# Tuning a minibinder for a Methylococcaceae secreted protein

The starting design is a 63-residue minibinder that lays two strands against the strands of its target, a putative secreted protein from Methylococcaceae. All structures and outcomes here come from computation, not experiment.

Target sequence: MALSRRNFIRMLAALAALVSPPLPAFGAAKSRASKRSDNDFSRLLAETLAGASWTETDRITLEVPYLAENGAIVPLSVESSLPNTSRILIFVEKNPTPLVAQFRFQPGADGFASLRLKMNETSPILIIAESEGRFFGTQKLVKVMIGGCG

Starting binder: MKSKVKIQIEVDYSKDEVEEITFRLKNGRKLKFYPENGKLTTSDPDVTLYYLSPDTPLVEVNQ

Predicted structure:
Amino acid sequence: MALSRRNFIRMLAALAALVSPPLPAFGAAKSRASKRSDNDFSRLLAETLAGASWTETDRITLEVPYLAENGAIVPLSVESSLPNTSRILIFVEKNPTPLVAQFRFQPGADGFASLRLKMNETSPILIIAESEGRFFGTQKLVKVMIGGCG
Amino acid sequence: MKSKVKIQIEVDYSKDEVEEITFRLKNGRKLKFYPENGKLTTSDPDVTLYYLSPDTPLVEVNQ
Repeated sequence: MALSRRNFIRMLAALAALVSPPLPAFGAAKSRASKRSDNDFSRLLAETLAGASWTETDRITLEVPYLAENGAIVPLSVESSLPNTSRILIFVEKNPTPLVAQFRFQPGADGFASLRLKMNETSPILIIAESEGRFFGTQKLVKVMIGGCG
Repeated sequence: MKSKVKIQIEVDYSKDEVEEITFRLKNGRKLKFYPENGKLTTSDPDVTLYYLSPDTPLVEVNQ
């Protein structure tokens, strides 16, 4: 009739399902023209990386203010200590165009970029760096003051 | 002795959301660019900007 519960426990296959924390599962494979508001950023990110995953790292230094009093000019700098950094991508999730910059570096350039960028509202900033064909990332939340009169 | 090394950085950026871009070379030299009328500009005499496509400048540095 039913298999032994002890036999099920020996399989340990359920552990793979337990350690698989799905970020929101989207069926969206194509979103280049999509205006779906619920997760346009996740689709853009996946398309930009051609479906590749990325790994969080502390080898990307992202310097941004915690609070931007003037969202029209937010300073940002990023430096990658990853070997042979060939690309840096800068995402501002809540901007009208979340991929605000993409840089491809040839040998001789350092893995450093600095920007002044516009943020209309509080948003996470995600940095993705490509190193030797792999993607790595870090992110910070930047709060933007919305001043009605000043 | 200074060397004449061409360093290439391909740049794709949001014209409405980026005001200033700075890169750093391995020798510590910083290169500054300002978006202006849909194009990057610089006053650095060692830098040449090429447009491989209408929206994608290539930055070339003669060191």

The binder's first strand and following loop pair backbone to backbone with the target's Val100 to Gln106. Its second strand pairs around the target's Ser114 and Arg116. Binder residues Ile9, Val11, Ile21 and Phe23 cover a hydrophobic patch that includes the target's Phe103 and Phe105.

Each round makes substitutions in the parent sequence, the best binder so far, and is compared with it. Residues numbered above 63 always belong to the target.

## The binder's loops and strand ends

Problem: In round 1, D12G removes the side chain of Asp12, a loop residue whose backbone hydrogen-bonds to the target's Gln102. Is the variant predicted to bind worse?

Solution: No, about equally, so the parent stays. Gly12 keeps the hydrogen bond, which probably needs no side chain. The binder's Glu17 and Glu19 lose touch with the target's Thr97 and Ile73 at no evident cost.

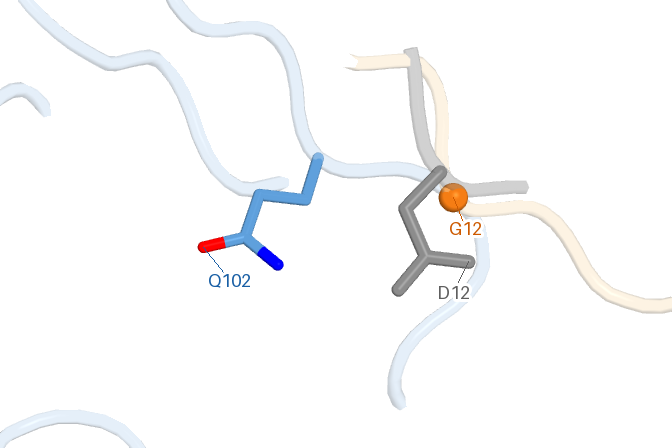
D12G beside the target's Gln102, with the old side chain in gray, the new one in orange and target residues in blue. Here and below, any dashes link polar atoms that lie close in one sampled model; some don't hold up in repeat predictions, and the text doesn't count them.

Problem: Round 2 tries R24K on the second strand. Arg24 forms salt bridges with the target's Glu79 and Asp110, bonds to the Asp110 backbone and rests on Phe112. Is the substitution likely to make the binder stickier?

Solution: No, predicted binding is about unchanged, and the parent stays. Lys24 keeps only the Phe112 contact. Its retained positive charge may help, but the contacts do not explain why the losses cost so little.

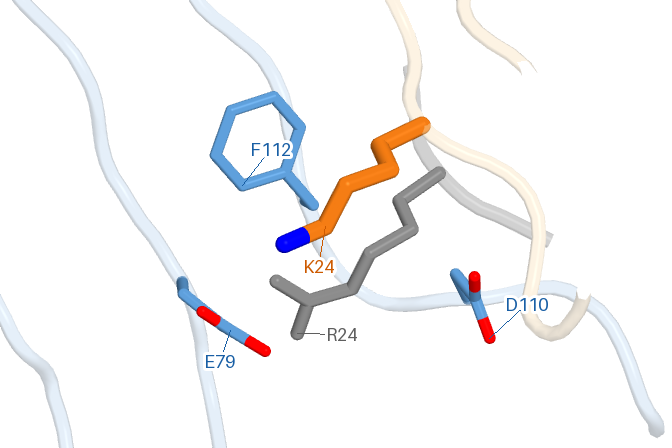
R24K with the target's Glu79, Asp110 and Phe112.

Problem: Round 3 makes K26S. The loop residue Lys26 lies against the target's Gly108, Ala109 and Asp110, with a backbone bond to Gly108. Predict the effect on complex formation.

Solution: Complex formation is predicted to be favoured, and K26S enters the parent sequence. Ser26 keeps the backbone bond and adds a hydrogen bond from its side chain to the Gly108 backbone, while the binder's Leu25 settles on Ala109. A short hydroxyl side chain probably suits this loop because it can bond at close range.

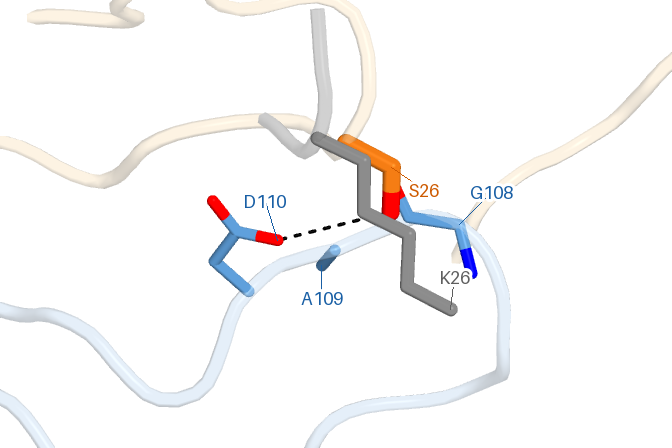
K26S with the target's Gly108, Ala109 and Asp110.

Problem: Round 4 tests V11L, lengthening a loop residue that sits on the target's Phe103. Is the predicted effect on affinity enhancing, neutral or detrimental?

Solution: Enhancing, in the model, and V11L is carried forward. Leu11 contacts Ala101 instead, and the first strand slides along the target by two residues. The binder's Lys6 replaces Gln8 as the partner of Gln106, and Val5 reaches Gly108 and Ala109. The gain may owe more to this new alignment than to leucine's own contact.

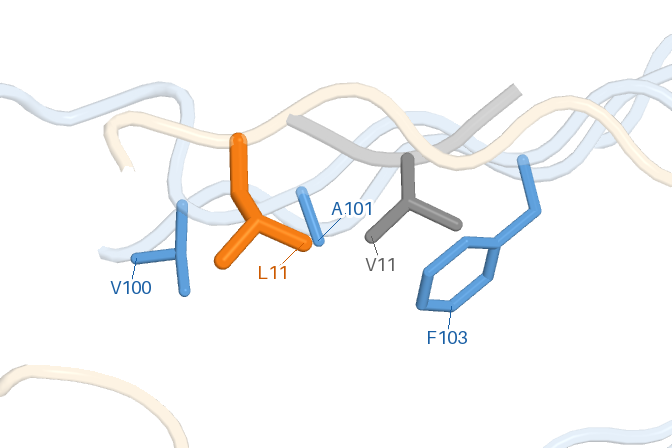
V11L with the target's Val100, Ala101 and Phe103, with the old binder laid onto the new pose.

## Around the target's Gly108 to Asp110 loop

Problem: Round 5 brings L25Y to the second strand, where Leu25 rests on the target's Ala109. Is the variant expected to bind worse?

Solution: Yes, far worse in the prediction, and it is dropped. Tyr25 only grazes Gly108, Ala109 and Asp110, and the binder's Val5 and Ser26 no longer fit against Gly108. A broad ring with a polar tip probably cannot nestle here as leucine does.

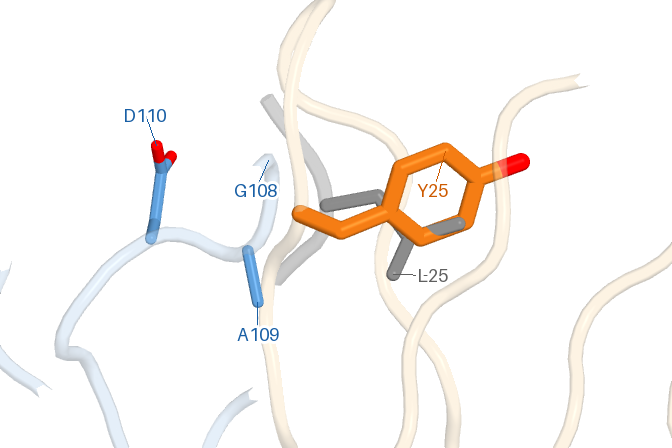
L25Y with the target's Gly108, Ala109 and Asp110.

Problem: Round 6 makes R24M. In this parent, Arg24 pairs its charge with the target's Glu79 and Asp110 and lies against Asp110 and Phe112. Is methionine likely to make the binder stickier?

Solution: No, likely far less sticky, and the parent stays. No reliable pose emerges, so there are no new contacts to read. Methionine is long but neutral, which suggests that this acidic patch needs a positive partner.

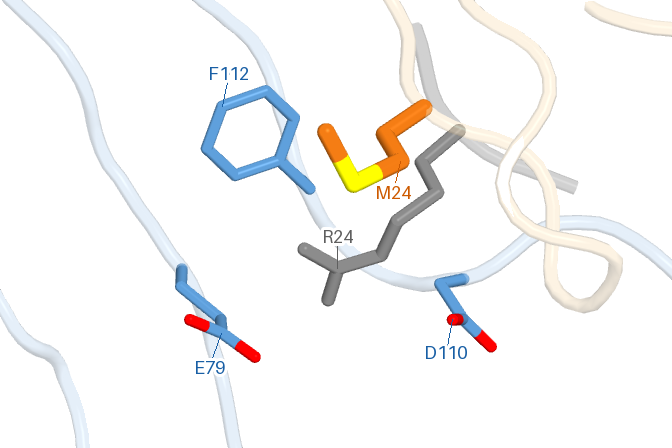
R24M with the target's Glu79, Asp110 and Phe112.

Problem: Round 7 tries I7M on the first strand, where Ile7 touches the target's Phe105 and Ala109. What do you predict for complex formation?

Solution: It is predicted to be strongly disfavoured, and I7M is discarded. The variant cannot be placed on the target with confidence. Both residues are hydrophobic, so shape may be the reason: isoleucine branches near the backbone and favours strands, while methionine is unbranched and flexible.

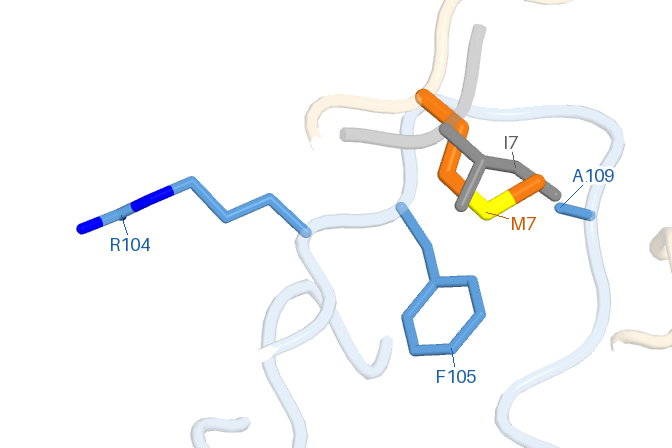
I7M with the target's Arg104, Phe105 and Ala109, with the variant laid onto the parent's pose.

## The paired strands and the hydrophobic patch

Problem: Round 8 combines K6T/E20W. Lys6 bonds to the backbone of the target's Gln106 and lies against that residue, while Glu20 forms a salt bridge with Arg116. Classify the expected effect on affinity: enhancing, neutral or detrimental?

Solution: Detrimental, as modelled, so neither is kept. Thr6 preserves the Gln106 contacts, and Trp20 leans on Arg116 without a salt bridge. The lost charge pair is a plausible cause, but the shorter side chain at position 6 could also contribute.

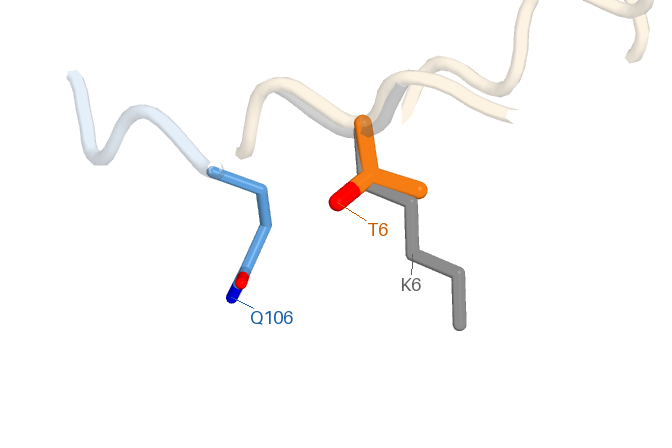
K6T, from the K6T/E20W pair, beside the target's Gln106.

Problem: Round 9 makes K6F alone, putting an aromatic ring where Lys6 runs alongside the target's Gln106. Is this variant predicted to bind worse?

Solution: No, about equally, and the parent stays. Phe6 keeps both the backbone bond and the packing, and the binder's Ser26 gains a hydrogen bond to Asp110. Position 6 apparently can do without a positive charge when another sizeable side chain takes its place.

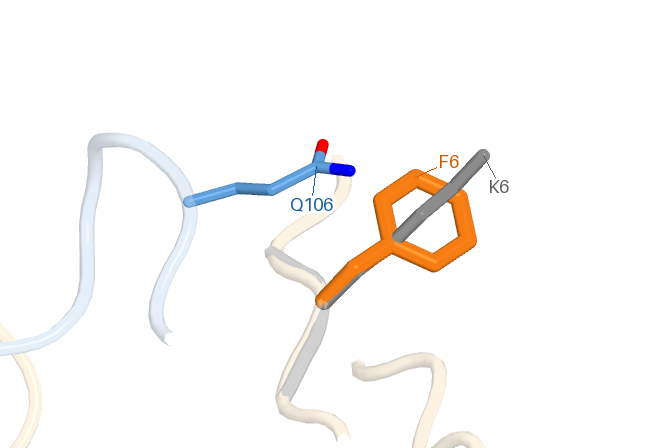
K6F beside the target's Gln106.

Problem: Round 10 introduces L11K/L25E, replacing the leucines that contact the target's Ala101 and Ala109, respectively. Is the pair likely to make the binder stickier?

Solution: No, predicted binding is far weaker, and both are dropped. The pose shifts, leaving Lys11 brushing Thr97, Leu99, Val100 and Gln102, and Glu25 brushing Gly108 and Asp110. Charged groups are probably poor partners for the alanines' methyl groups, and Asp110 may repel Glu25. This round cannot apportion the loss between them.

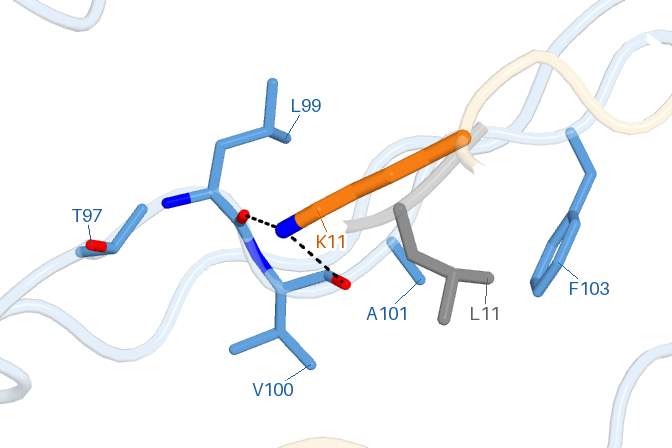
L11K, from the L11K/L25E pair, with the target's Thr97, Leu99, Val100, Ala101 and Phe103.

Problem: Round 11 tests F23M. From the second strand, Phe23 covers the target's Phe103, Phe105 and Ala113. Predict the outcome for complex formation.

Solution: It is predicted to be essentially unaffected, so Phe23 stays. Met23 still reaches both target rings, although it misses Ala113 and the binder's Ile7 and Ile21 lose contact with Phe105 and Leu115. A long hydrophobic side chain seems able to stand in for the ring.

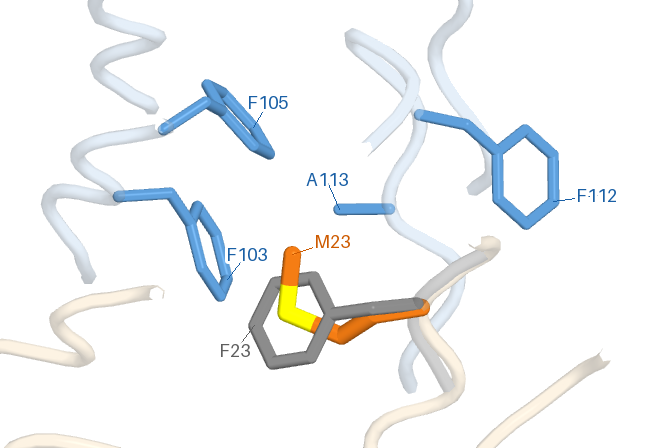
F23M with the target's Phe103, Phe105, Phe112 and Ala113.

Problem: Round 12 makes V5A on the first strand, where Val5 meets the target's Gly108 and Ala109. Is the modelled effect on affinity enhancing, neutral or detrimental?

Solution: Detrimental in the prediction, and Val5 stays. Ala5 reaches only Gly108. Farther away, the binder's Glu19 loses its salt bridge with Arg116, and Ile21 leaves Leu115. Valine's extra methyl groups probably help seat this end of the strand.

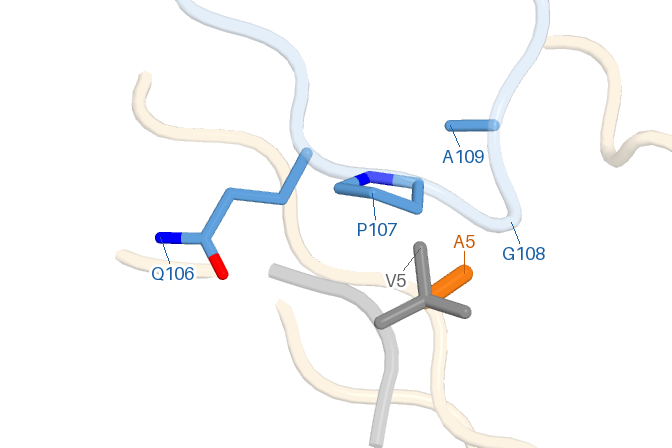
V5A with the target's Gln106, Pro107, Gly108 and Ala109.

## Polar contacts and neighbouring strand positions

Problem: Round 13 returns to R24K, now in a parent carrying V11L/K26S. Arg24 bridges the target's Glu79 and Asp110 and lies on Phe112. Is the variant expected to bind worse?

Solution: Yes, worse in the model, and it is not kept. Lys24 retains the Glu79 salt bridge, the backbone bond and the packing, but loses the Asp110 salt bridge. Arginine's broad charged group may span both acids more readily. The same substitution was neutral in round 2, so this advantage appears to depend on the surrounding design.

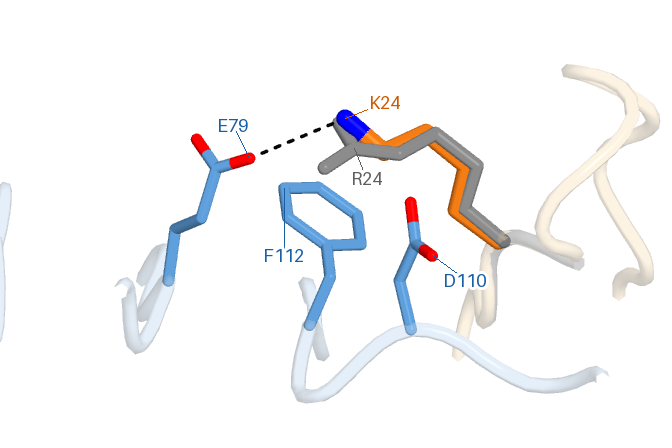
R24K in the V11L/K26S parent, with the target's Glu79, Asp110 and Phe112.

Problem: Round 14 pairs Q8E/T22I, one on each strand. Gln8 bonds to the backbone of the target's Arg104 and lies against that residue, while Thr22 makes a backbone bond with Ser114. Is the pair likely to make the binder stickier?

Solution: Yes, likely stickier, and both join the parent sequence. Glu8 keeps the earlier contacts and adds a salt bridge with Arg104, while Ile22 keeps the Ser114 bond. The charge pair is an attractive explanation, but isoleucine may also steady the strand, and neither was tested alone.

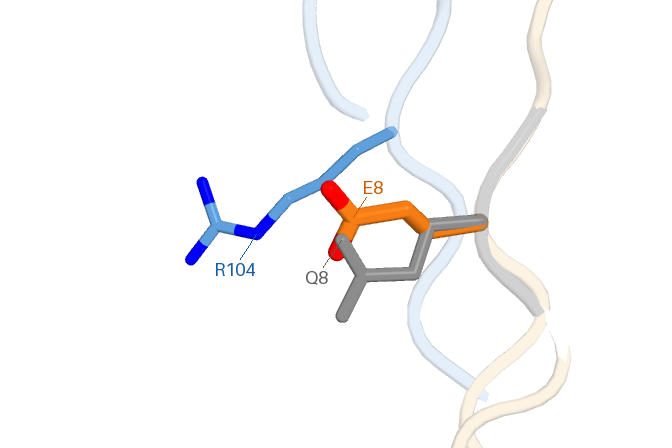
Q8E, from the Q8E/T22I pair, beside the target's Arg104, with the old binder laid onto the new pose.

Problem: Round 15 makes K6S/F23L. Lys6 pairs with and lies against the target's Gln106, and Phe23 contacts Phe103, Phe105 and Ala113. What do you predict for complex formation?

Solution: It is predicted to be disfavoured, so the parent stays. Ser6 keeps its Gln106 contacts, but Leu23 misses Phe105, and the binder's Glu10 and Ile21 lose their packing against Gln102 and Leu115. Either smaller side chain could be responsible.

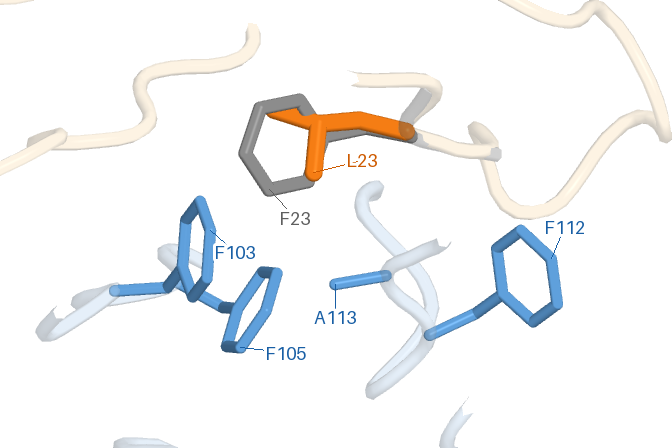
F23L, from the K6S/F23L pair, with the target's Phe103, Phe105, Phe112 and Ala113.

Problem: Round 16 tests K6S alone, shortening the Lys6 side chain beside the target's Gln106. Classify the predicted effect on affinity: enhancing, neutral or detrimental?

Solution: Detrimental, as computed, and Lys6 stays. Ser6 holds the backbone bond but here no longer packs against Gln106. Since phenylalanine was tolerated and every serine or threonine variant fared worse, size may matter at this position. It also follows that round 15's loss cannot be pinned on F23L.

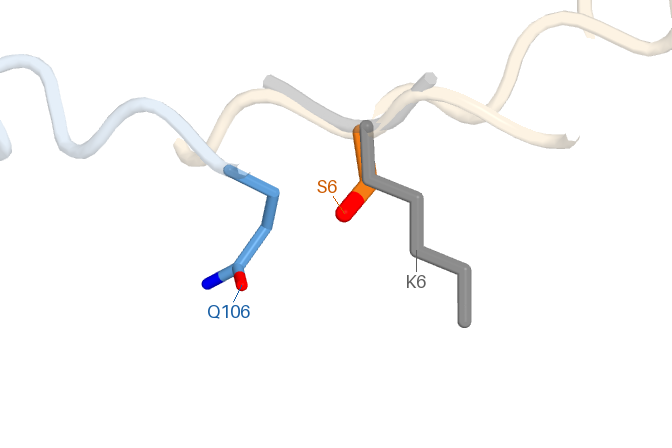
K6S beside the target's Gln106.

Problem: Round 17 combines I7D/E20V. Ile7 sits on the target's Phe105 and Ala109, and Glu20 forms a salt bridge with Arg116. Is the variant predicted to bind worse?

Solution: Yes, far worse, and both are dropped. The binder takes a different pose, with Asp7 bonding to the target's Ala13, far along the chain from the usual site. Val20 contacts Arg116 without a salt bridge. A charge is probably unwelcome against Phe105, in keeping with this position's sensitivity in round 7, though E20V may share the blame.

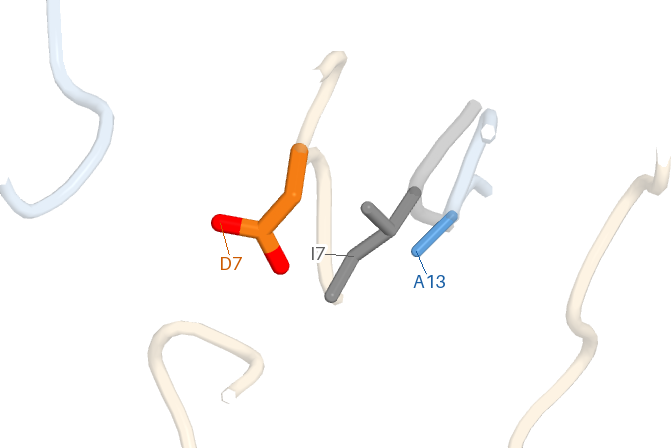
I7D, from the I7D/E20V pair, beside the target's Ala13, with the old binder laid onto the new pose.

## The whole interface

The best design is the parent from round 14, carrying Q8E/V11L/T22I/K26S. It is predicted to bind far better than the starting design, with a confidently modelled interface.

Final binder: MKSKVKIEIELDYSKDEVEEIIFRLSNGRKLKFYPENGKLTTSDPDVTLYYLSPDTPLVEVNQ

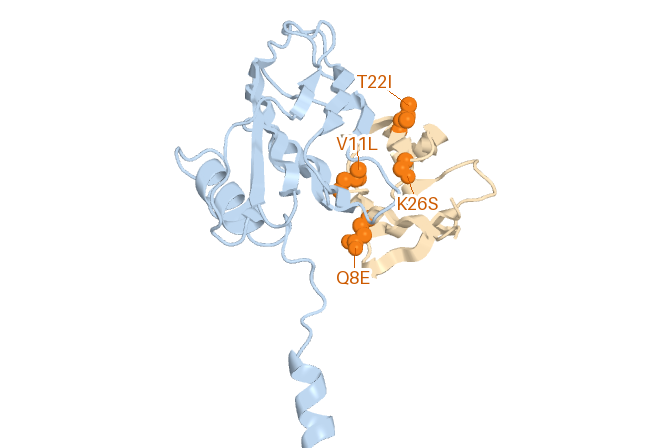
The final complex, with the target in pale blue, the binder in pale orange and side chains that differ from the start as orange spheres.

The predictions favour a binder that pairs backbones along both sides of the target's hydrophobic patch, with Gln102 to Gln106 on one side and Ser114 to Lys118 on the other. The binder's Ile7, Ile9, Ile21 and Phe23 cover Phe103, Phe105 and Leu115. Methionine is tolerated at position 23 but not at 7. Leu11 meets the target's Ala101, while at the Gly108 loop the predictions favour valine at binder position 5, leucine at 25 and a small hydrogen-bonding serine at 26.

Around this core, they favour complementary charges. Binder Arg24 faces Glu79 and Asp110, Glu8 faces Arg104, and Glu19 and Glu20 face Arg116, although the individual value of these glutamates was not isolated. Binder position 6 appears to want a sizeable side chain beside Gln106.

The predictions argue against removing the positive charge at binder position 24, shrinking positions 5 or 6, or putting tyrosine at 25. On the less direct evidence of paired substitutions, they also discourage charges at 7, 11 and 25 and the loss of the acid at 20.